The target is an HTH psq-type domain-containing protein from Pseudoalteromonas.

Target sequence: MSEEKLSLLQAAVTLVLHANWLPSEAAAKCQLPTRTVYKAVRAAQTKPNTKKQKLQAAKEKLMDSIAQIEMELAQL

Starting antibody Fv, with heavy (HC) and light (LC) chains each numbered sequentially: VH: EVQLVESGGGLVQPGGSLRLSCATSGYTSDMVWMHWMRQAPGKGLEWVAGIFVGLDVPSHNQRFMDRFTISVDKSTSTAYMQMNSLRAEDTAVYYCARSEVSKERFSLPGMDVWGQGTLVTVSS VL: DIQMTQSPSSLSASVGDRVTITCRASQDVYSFLNWYQQKPGKAPKLLIYYADTLESGVPSRFSGSGSGTDYTLTISSLQPEDFATYYCQQIYGGTITFGQGTKVEIK

Predicted structure:
């Protein structure tokens, strides 16, 4: 996909997700196939969660719990 | 370097009107959203309106759309907000901000460039 | 409109502390969630976009996480320049909304 078409695809995605346009409307405005816009919208909404990201999030929650326990212990 | 400069703020009586301007300088592209946010003294941020410059597509916060209208002049890279029927509660610093639609990603970008704000005071 | 609720509204912390700020959306925002830092008298500064992507030039001690309705900003070791107010922002669904803000103060 050309750099220009990729920019137009990104614009169509923001019209759908940010401005609440239908994928068909955004596709027509940007002169792109509706299916291409729809797939890009779905991809943007389906942010991949890597194992690293999941473990980092779990670590952060555990560290928060430890900090809360330590605070409660200090009050005793 | 992209810079945004707001102008058009000032003191106005209730029921009055103001037109805010947001001029873009430096590298510019029409593949951008231009936004207006406001912040009342001591309060948080509130989005008022945005416009996608390249396709001239506005998006308004429904709380303000009967009184506030965003527009853009592509030839000068300037966004505008017409504010009518102003009330005391509209007193705030008004910021413009930009989100560039990147060719590199499908993600919705954050507002990475902000102006320094323009103060609007609505007082009798 | 999607309501964004930040917790806590304010906190006191010391330099070197780990600070965690949470942001809850009233409905799924599909990771279209940004974080901003604002100092008094200044415009907000973008820190994180798309839930966990660090903006260029932002120190690596800042990180974002979360999905769905629950999102977190973490400062791993608080520095003197980090005392500010932090806002989350969702950009999904037609109307952009911000959390009410979290003020981070020196203890």
């Amino acid at each position: 996909m050309s750099e220009e078409k990729l920019s137009l695809l990104q614009a169509a995605v923001t019209l759908v997700l940010h401005a609440n346009w239908l994928p068909s409307e955004a596709a027509a405005k940007c002169q792109l196939p509706t299916r291409t816009v729809y797939k890009a919208v779905r991809a943007a909404q389906t942010k991949p969660n890597t194992k690293k990201q999941k473990l980092q999030a779990a670590k952060e929650k555990l560290m928060d719990s430890i900090a809360q326990i330590e605070m409660e212990l200090a009050q005793l | 370097e992209v810079q945004l400069v707001e102008s058009g703020g000032g003191l106005v009586q209730p029921g009055g009107s103001l037109r805010l301007s947001c001029a873009t300088s430096g590298y510019t592209s029409d593949m951008v959203w231009m936004h207006w946010m406001r912040q009342a003294p001591g309060k948080g941020l509130e989005w008022v309106a945005g416009i996608f410059v390249g396709l001239d597509v506005p998006s308004h916060n429904q709380r303000f759309m009967d009184r506030f209208t965003i527009s853009v002049d592509k030839s000068t890279s300037t966004a505008y907000m017409q504010m009518n029927s102003l009330r005391a509660e509209d007193t705030a610093v008004y910021y413009c901000a930009r989100s560039e639609v990147s060719k590199e990603r499908f993600s919705l970008p954050g507002m990475d460039v902000w102006g320094q704000g323009t103060l609007v005071t609505v007082s009798s | 409109d999607i309501q964004m609720t930040q917790s806590p509204s304010s906190l006191s912390a010391s330099v070197g502390d780990r600070v965690t700020i949470t942001c809850r959306a009233s409905q799924d925002v599909y990771s279209f969630l940004n974080w901003y830092q604002q100092k008094p008298g200044k415009a907000p500064k973008l820190l994180i976009y798309y839930a966990d992507t660090l903006e260029s030039g932002v120190p690596s001690r800042f990180s974002g996480s979360g999905s769905g309705t629950d999102y977190t900003l973490t400062i791993s070791s608080l520095q003197p320049e980090d005392f500010a107010t932090y806002y989350c922002q969702q950009i999904y669904g037609g109307t952009i909304t911000f959390g009410q803000g979290t003020k981070v103060e020196i203890k």

All structures, and the direction of every change in binding, are computational predictions that no measurement has confirmed.

The first variant changes LC tyrosine 30 to glutamine and LC isoleucine 91 to threonine. In the starting design, the initial baseline, LC Tyr30 rests against target Gln45 and LC Ile91 makes a backbone hydrogen bond to target His18. The variant comes out about level in the prediction and is not kept. The pose shifts and LC Gln30 only grazes Gln45, while LC Thr91 retains the His18 bond, plausibly because a backbone bond needs no particular side chain.

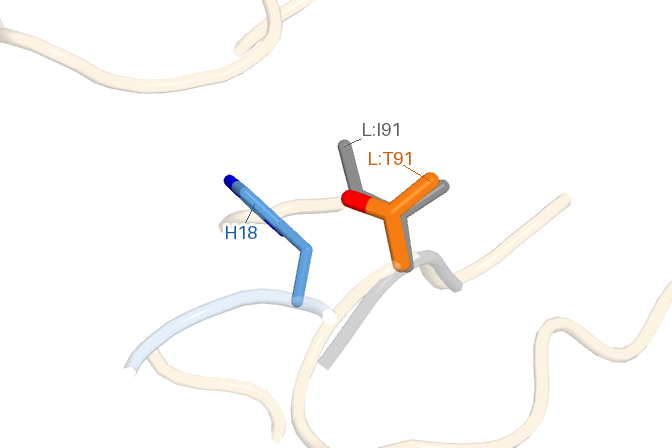
LC isoleucine 91 (gray) to threonine (orange) beside target His18 (blue), with the old binder overlaid on the new pose. In every panel, a dashed line is a polar contact in that particular model; the text follows the consensus of the predictions, so the two can differ.

Next, HC leucine 55 goes to lysine and LC aspartate 52 to asparagine. The leucine lies against target Lys29, and the aspartate forms a salt bridge with target Lys47 and a hydrogen bond to Gln53. The pair is predicted to diminish binding greatly. No reliable pose emerges, but charge is a possible cause: one substitution puts a positive group near Lys29, and the other removes the negative partner of Lys47.

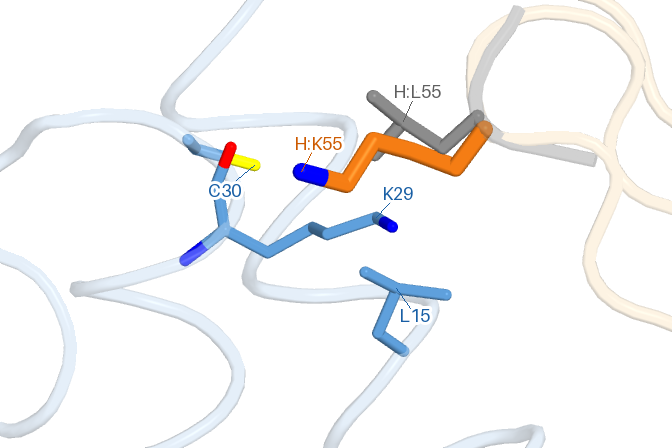
HC leucine 55 to lysine, overlaid on the earlier pose, with target Leu15, Lys29 and Cys30.

HC tryptophan 33 to phenylalanine is paired with HC lysine 103 to arginine. The tryptophan hydrogen-bonds to target Thr14 and covers Thr14, Leu15, His18 and Ala19, while the lysine touches target Glu3. This variant comes out behind in the prediction. HC Arg103 gains a salt bridge to Glu3 and a backbone bond to target Gln10, but HC Phe33 touches only Thr14. Losing the broad indole ring and its hydrogen-bond donor probably outweighs those gains.

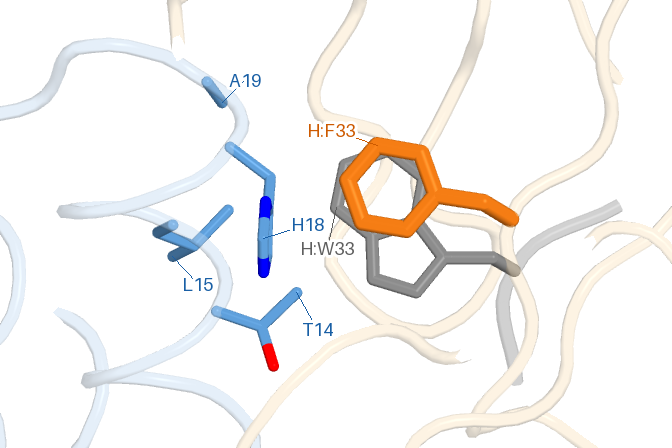
HC tryptophan 33 to phenylalanine, with target Thr14, Leu15, His18 and Ala19.

Another variant takes HC proline 58 to threonine and LC serine 31 to tyrosine. The proline has no stable target contact, and the serine touches only target Lys47. Together they are predicted to boost binding, and both enter the baseline. LC Tyr31 spreads across target Gln45, Thr46 and Lys47, and framework residue HC Trp47 now meets target His18. The ring's wider coverage is the likelier cause, since HC Thr58 makes no lasting contact, though an indirect contribution remains possible.

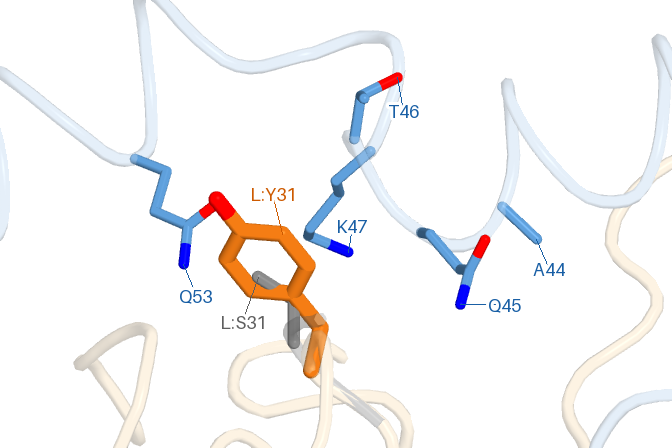
LC serine 31 to tyrosine, with target Ala44 through Lys47 and Gln53.

On this baseline, HC serine 102 changes to aspartate and LC glycine 93 to tyrosine. The serine brushes target Ser7, and the glycine bonds backbone to backbone with target Leu17. The prediction puts the variant far behind. LC Tyr93 loses that bond and only skims target Val16, Leu17 and Asn20, while HC Asp102 scarcely reaches target Gln10. A bulky ring may keep the LC loop from approaching closely, although the aspartate could share the blame.

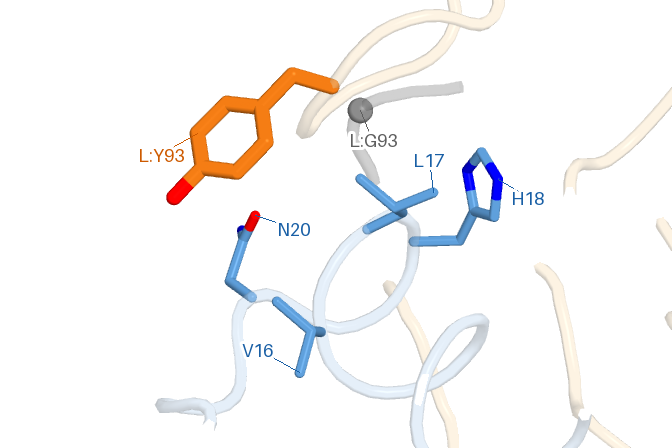
LC glycine 93 to tyrosine, with target Val16, Leu17, His18 and Asn20.

HC valine 101 to isoleucine comes with LC tyrosine 31 to leucine. The valine sits on target Gln10 and Ala11, and the tyrosine spans target Gln45 through Lys47. These substitutions are predicted to diminish binding. HC Ile101 keeps the same partners, whereas LC Leu31 reaches only Lys47, and HC Trp47 leaves target His18. This suggests that a hydrophobic side chain alone cannot replace the long, flat tyrosine.

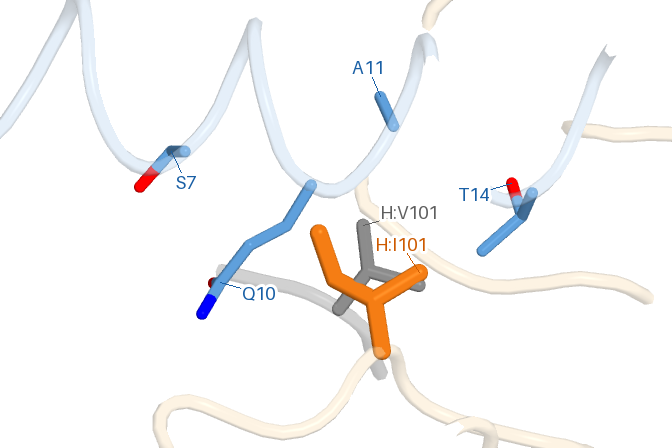
HC valine 101 to isoleucine, with target Ser7, Gln10, Ala11 and Thr14.

The next variant combines HC lysine 103 to glutamate, HC serine 107 to threonine and LC isoleucine 91 to methionine. In the current baseline the lysine has no persistent contact, the serine grazes target Gln10, and the isoleucine grazes target Leu17 and His18. The combination comes out far behind in the prediction. HC Thr107 and LC Met91 keep those faint contacts, while HC Glu103 touches target Leu6 and lies close to Glu3. Repulsion between the two carboxylates is the most evident explanation.

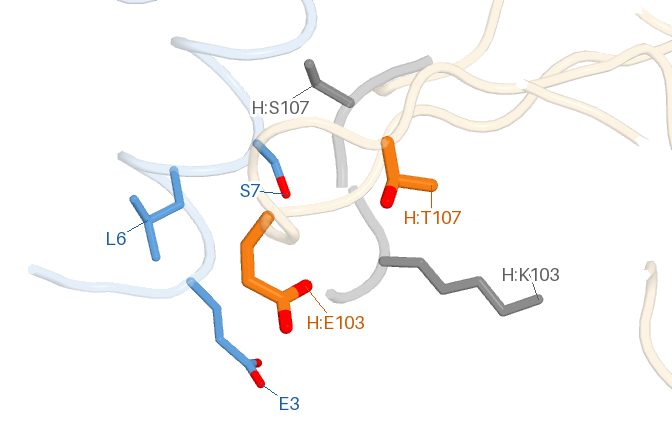
HC serine 107 to threonine and lysine 103 to glutamate, with target Glu3, Leu6 and Ser7 and the old binder overlaid on the new pose.

HC leucine 108 to phenylalanine is tried with LC tyrosine 50 to arginine. The leucine contacts target Leu17. The tyrosine hydrogen-bonds to the backbone of target Ala44, lies along Lys47 and bonds to that lysine through its own backbone. In the prediction, the variant falls behind. HC Phe108 trades Leu17 for target Gln10, Val13, Thr14 and Ala44. LC Arg50 bonds to the target backbone at Ala44 and Thr46 but brings positive charge beside Lys47, which may cost more than the new contacts return.

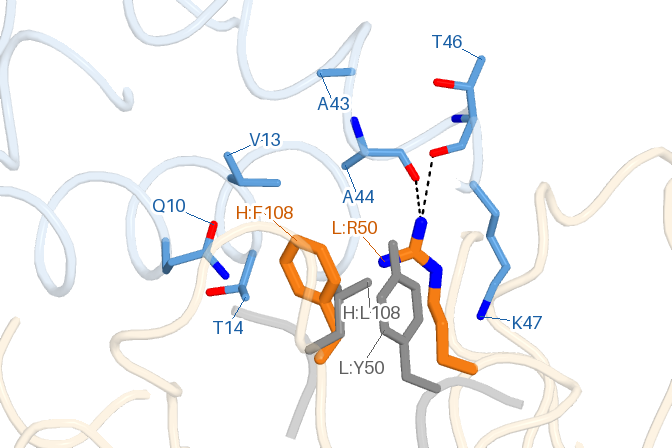
LC tyrosine 50 to arginine and HC leucine 108 to phenylalanine, with target residues including Gln10, Thr14, Ala44 and Lys47.

Three LC substitutions follow: tyrosine 30 to leucine, tyrosine 31 to serine and isoleucine 96 to threonine. The old residues touch target Gln45, Gln45 through Lys47, and His18, respectively. The set is predicted to diminish binding. LC Leu30 still meets Gln45, but LC Ser31 holds only Lys47 and LC Thr96 hardly reaches His18. The smaller side chains probably leave both patches less well covered.

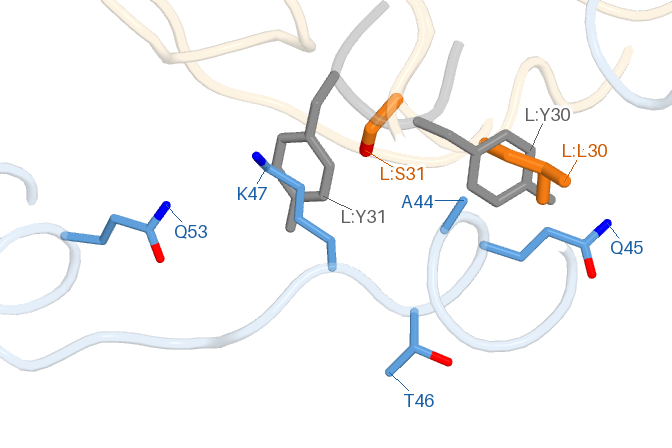
LC tyrosine 31 to serine and tyrosine 30 to leucine, with target Ala44 through Lys47 and Gln53.

Another LC variant changes tyrosine 30 to tryptophan, tyrosine 50 to proline and glycine 94 to leucine. LC Tyr30 contacts target Gln45, LC Tyr50 bonds to target Ala44 and Lys47, and LC Gly94 shares a backbone hydrogen bond with target His18. The variant lands far behind in the prediction. It has no trustworthy pose from which to read contacts. Proline lacks both tyrosine's hydroxyl and a backbone NH, and leucine may strain a turn suited to glycine, but no single cause can be assigned.

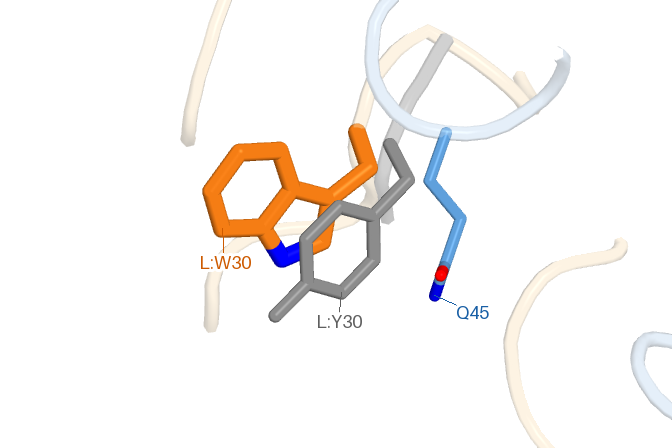
LC tyrosine 30 to tryptophan, overlaid on the earlier pose, with target Gln45.

LC tyrosine 30 to serine and LC tyrosine 31 to asparagine replace neighboring rings that together cover target Gln45, Thr46 and Lys47. The change is predicted to diminish binding. LC Ser30 has no consistent contact and LC Asn31 touches only Lys47, so these short polar side chains appear to lack the reach for this stretch.

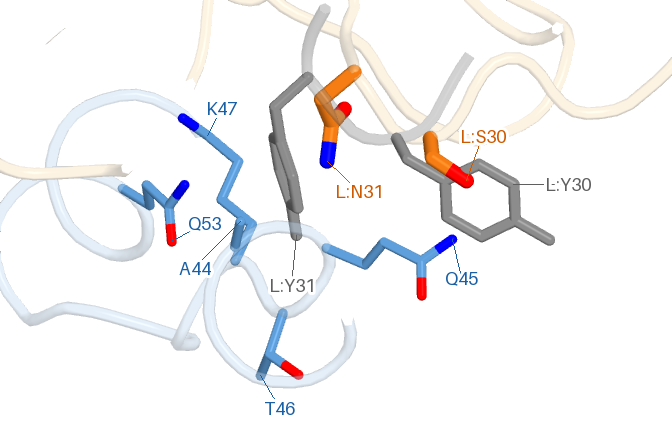
LC tyrosine 31 to asparagine and tyrosine 30 to serine, with target Ala44 through Lys47 and Gln53.

HC serine 102 to glycine is combined with LC aspartate 52 to glutamate and LC tyrosine 92 to arginine. The serine brushes target Ser7, the aspartate pairs with target Lys47, and the tyrosine leans on target Leu17. The prediction places this variant behind. LC Glu52 preserves the salt bridge and HC Gly102 grazes target Gln10, while LC Arg92 only skims target Leu17 and Gln45. Poorer hydrophobic cover for Leu17 is a plausible reason.

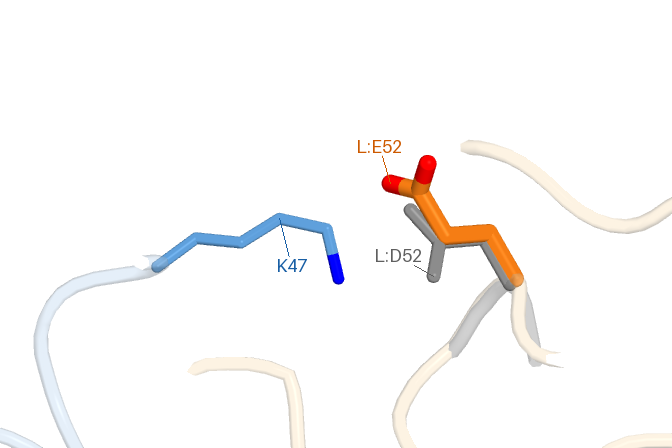
LC aspartate 52 to glutamate beside target Lys47, with the old binder overlaid on the new pose.

Next come LC tyrosine 31 to arginine and LC glycine 93 to tryptophan. The tyrosine covers target Gln45 through Lys47, and the glycine bonds to the backbone of target Leu17. They are predicted to diminish binding sharply. LC Arg31 touches only Lys47, and LC Trp93 gives up the backbone bond for contact with target Asn20. The LC Asp52 salt bridge and the LC Tyr92 contact with Leu17 also vanish. Positive charge near Lys47 and bulk near Leu17 may both contribute.

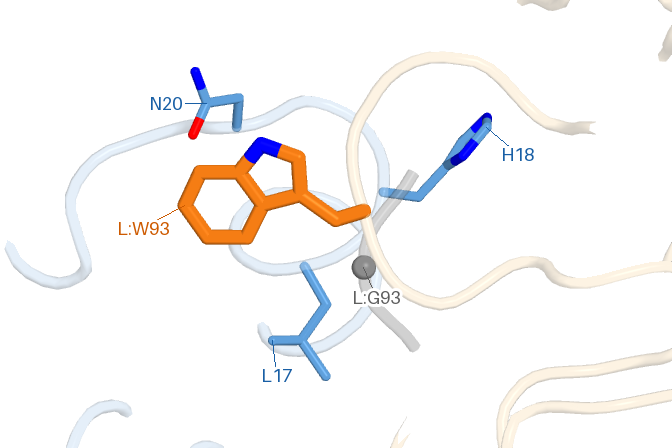
LC glycine 93 to tryptophan, with target Leu17, His18 and Asn20.

HC methionine 34 to isoleucine accompanies HC serine 107 to threonine and LC isoleucine 91 to methionine. HC Met34 makes no stable contact, HC Ser107 grazes target Gln10, and LC Ile91 grazes target Leu17 and His18. The variant comes out ahead in the prediction, and all three substitutions join the baseline. HC Thr107 and LC Met91 make backbone hydrogen bonds to Gln10 and His18, respectively. HC Lys103 forms a salt bridge with target Glu3, and LC Phe32 exchanges target Ala44 and Gln45 for His18.

Because the gains involve backbones and neighbors, better seating of the loops seems likely. HC Thr107 and LC Met91 were also in the HC Glu103 variant that fell far behind, so the difference points to harm from that glutamate, help from HC Ile34, or both.

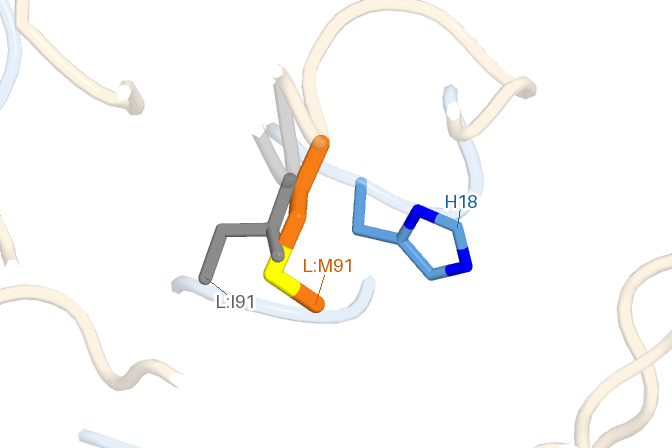
LC isoleucine 91 to methionine, with target His18.

From that baseline, HC leucine 55 goes to methionine, LC tyrosine 50 to alanine and LC glycine 93 to arginine. The leucine touches target Lys29 and makes a backbone bond to it, the tyrosine engages target Ala44 and Lys47, and the glycine bonds to target Leu17. The trio is predicted to diminish binding. In a shifted pose, HC Met55 touches target Ala11, Lys29 and Cys30 without the bond, and LC Ala50 has no lasting contact. LC Arg93 keeps its backbone bond and reaches target Asn20, so losing the tyrosine is a likelier cause.

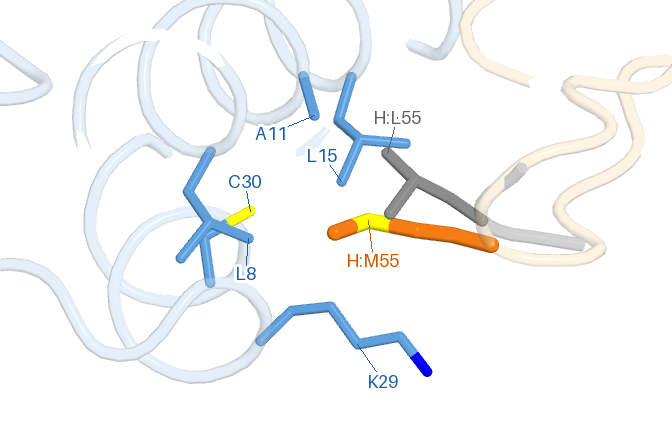
HC leucine 55 to methionine, with target Leu8, Ala11, Leu15, Lys29 and Cys30 and the old binder overlaid on the new pose.

The best design overall carries HC Ile34, Thr58 and Thr107 with LC Tyr31 and Met91. It comes out far ahead of the start in the prediction, with a confidently modelled interface.

Final sequence: VH: EVQLVESGGGLVQPGGSLRLSCATSGYTSDMVWIHWMRQAPGKGLEWVAGIFVGLDVTSHNQRFMDRFTISVDKSTSTAYMQMNSLRAEDTAVYYCARSEVSKERFTLPGMDVWGQGTLVTVSS VL: DIQMTQSPSSLSASVGDRVTITCRASQDVYYFLNWYQQKPGKAPKLLIYYADTLESGVPSRFSGSGSGTDYTLTISSLQPEDFATYYCQQMYGGTITFGQGTKVEIK

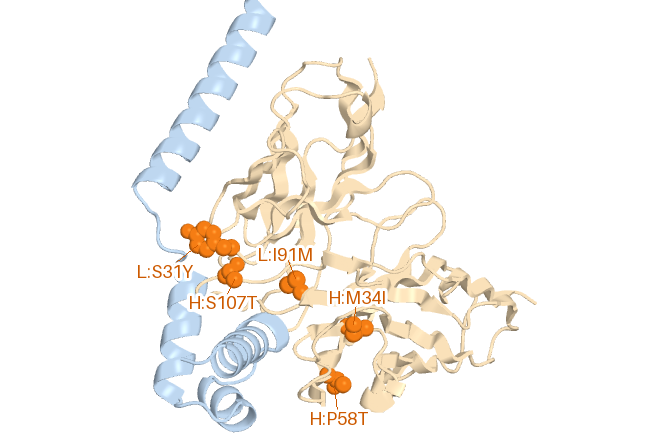
The final complex, with the target pale blue, the binder pale orange and side chains that differ from the start as orange spheres.

The predictions favor a binder that covers the target helix from Glu3 to Ala19 and also holds Ala44 through Lys47. Along the helix, they favor a broad, hydrogen-bonding tryptophan at HC 33 and aromatic or aliphatic side chains around target Leu17 and His18, supplied by HC Trp47 and Leu108 and LC Phe32, Tyr92 and Ile96. Backbone hydrogen bonds from HC Thr107 and LC Met91, Gly93 and Gly94 complete that surface, with positive HC Lys103 facing target Glu3. Around target Lys47, the preferred arrangement is tyrosine at LC 31 and 50 with an acidic residue at LC 52.

Since the substitutions always came in groups, what to avoid is inferred: negative charge near target Glu3, positive charge near target Lys47 and perhaps Lys29, large rings at LC 93, and smaller replacements for the aromatic residues at HC 33, LC 31 and LC 50.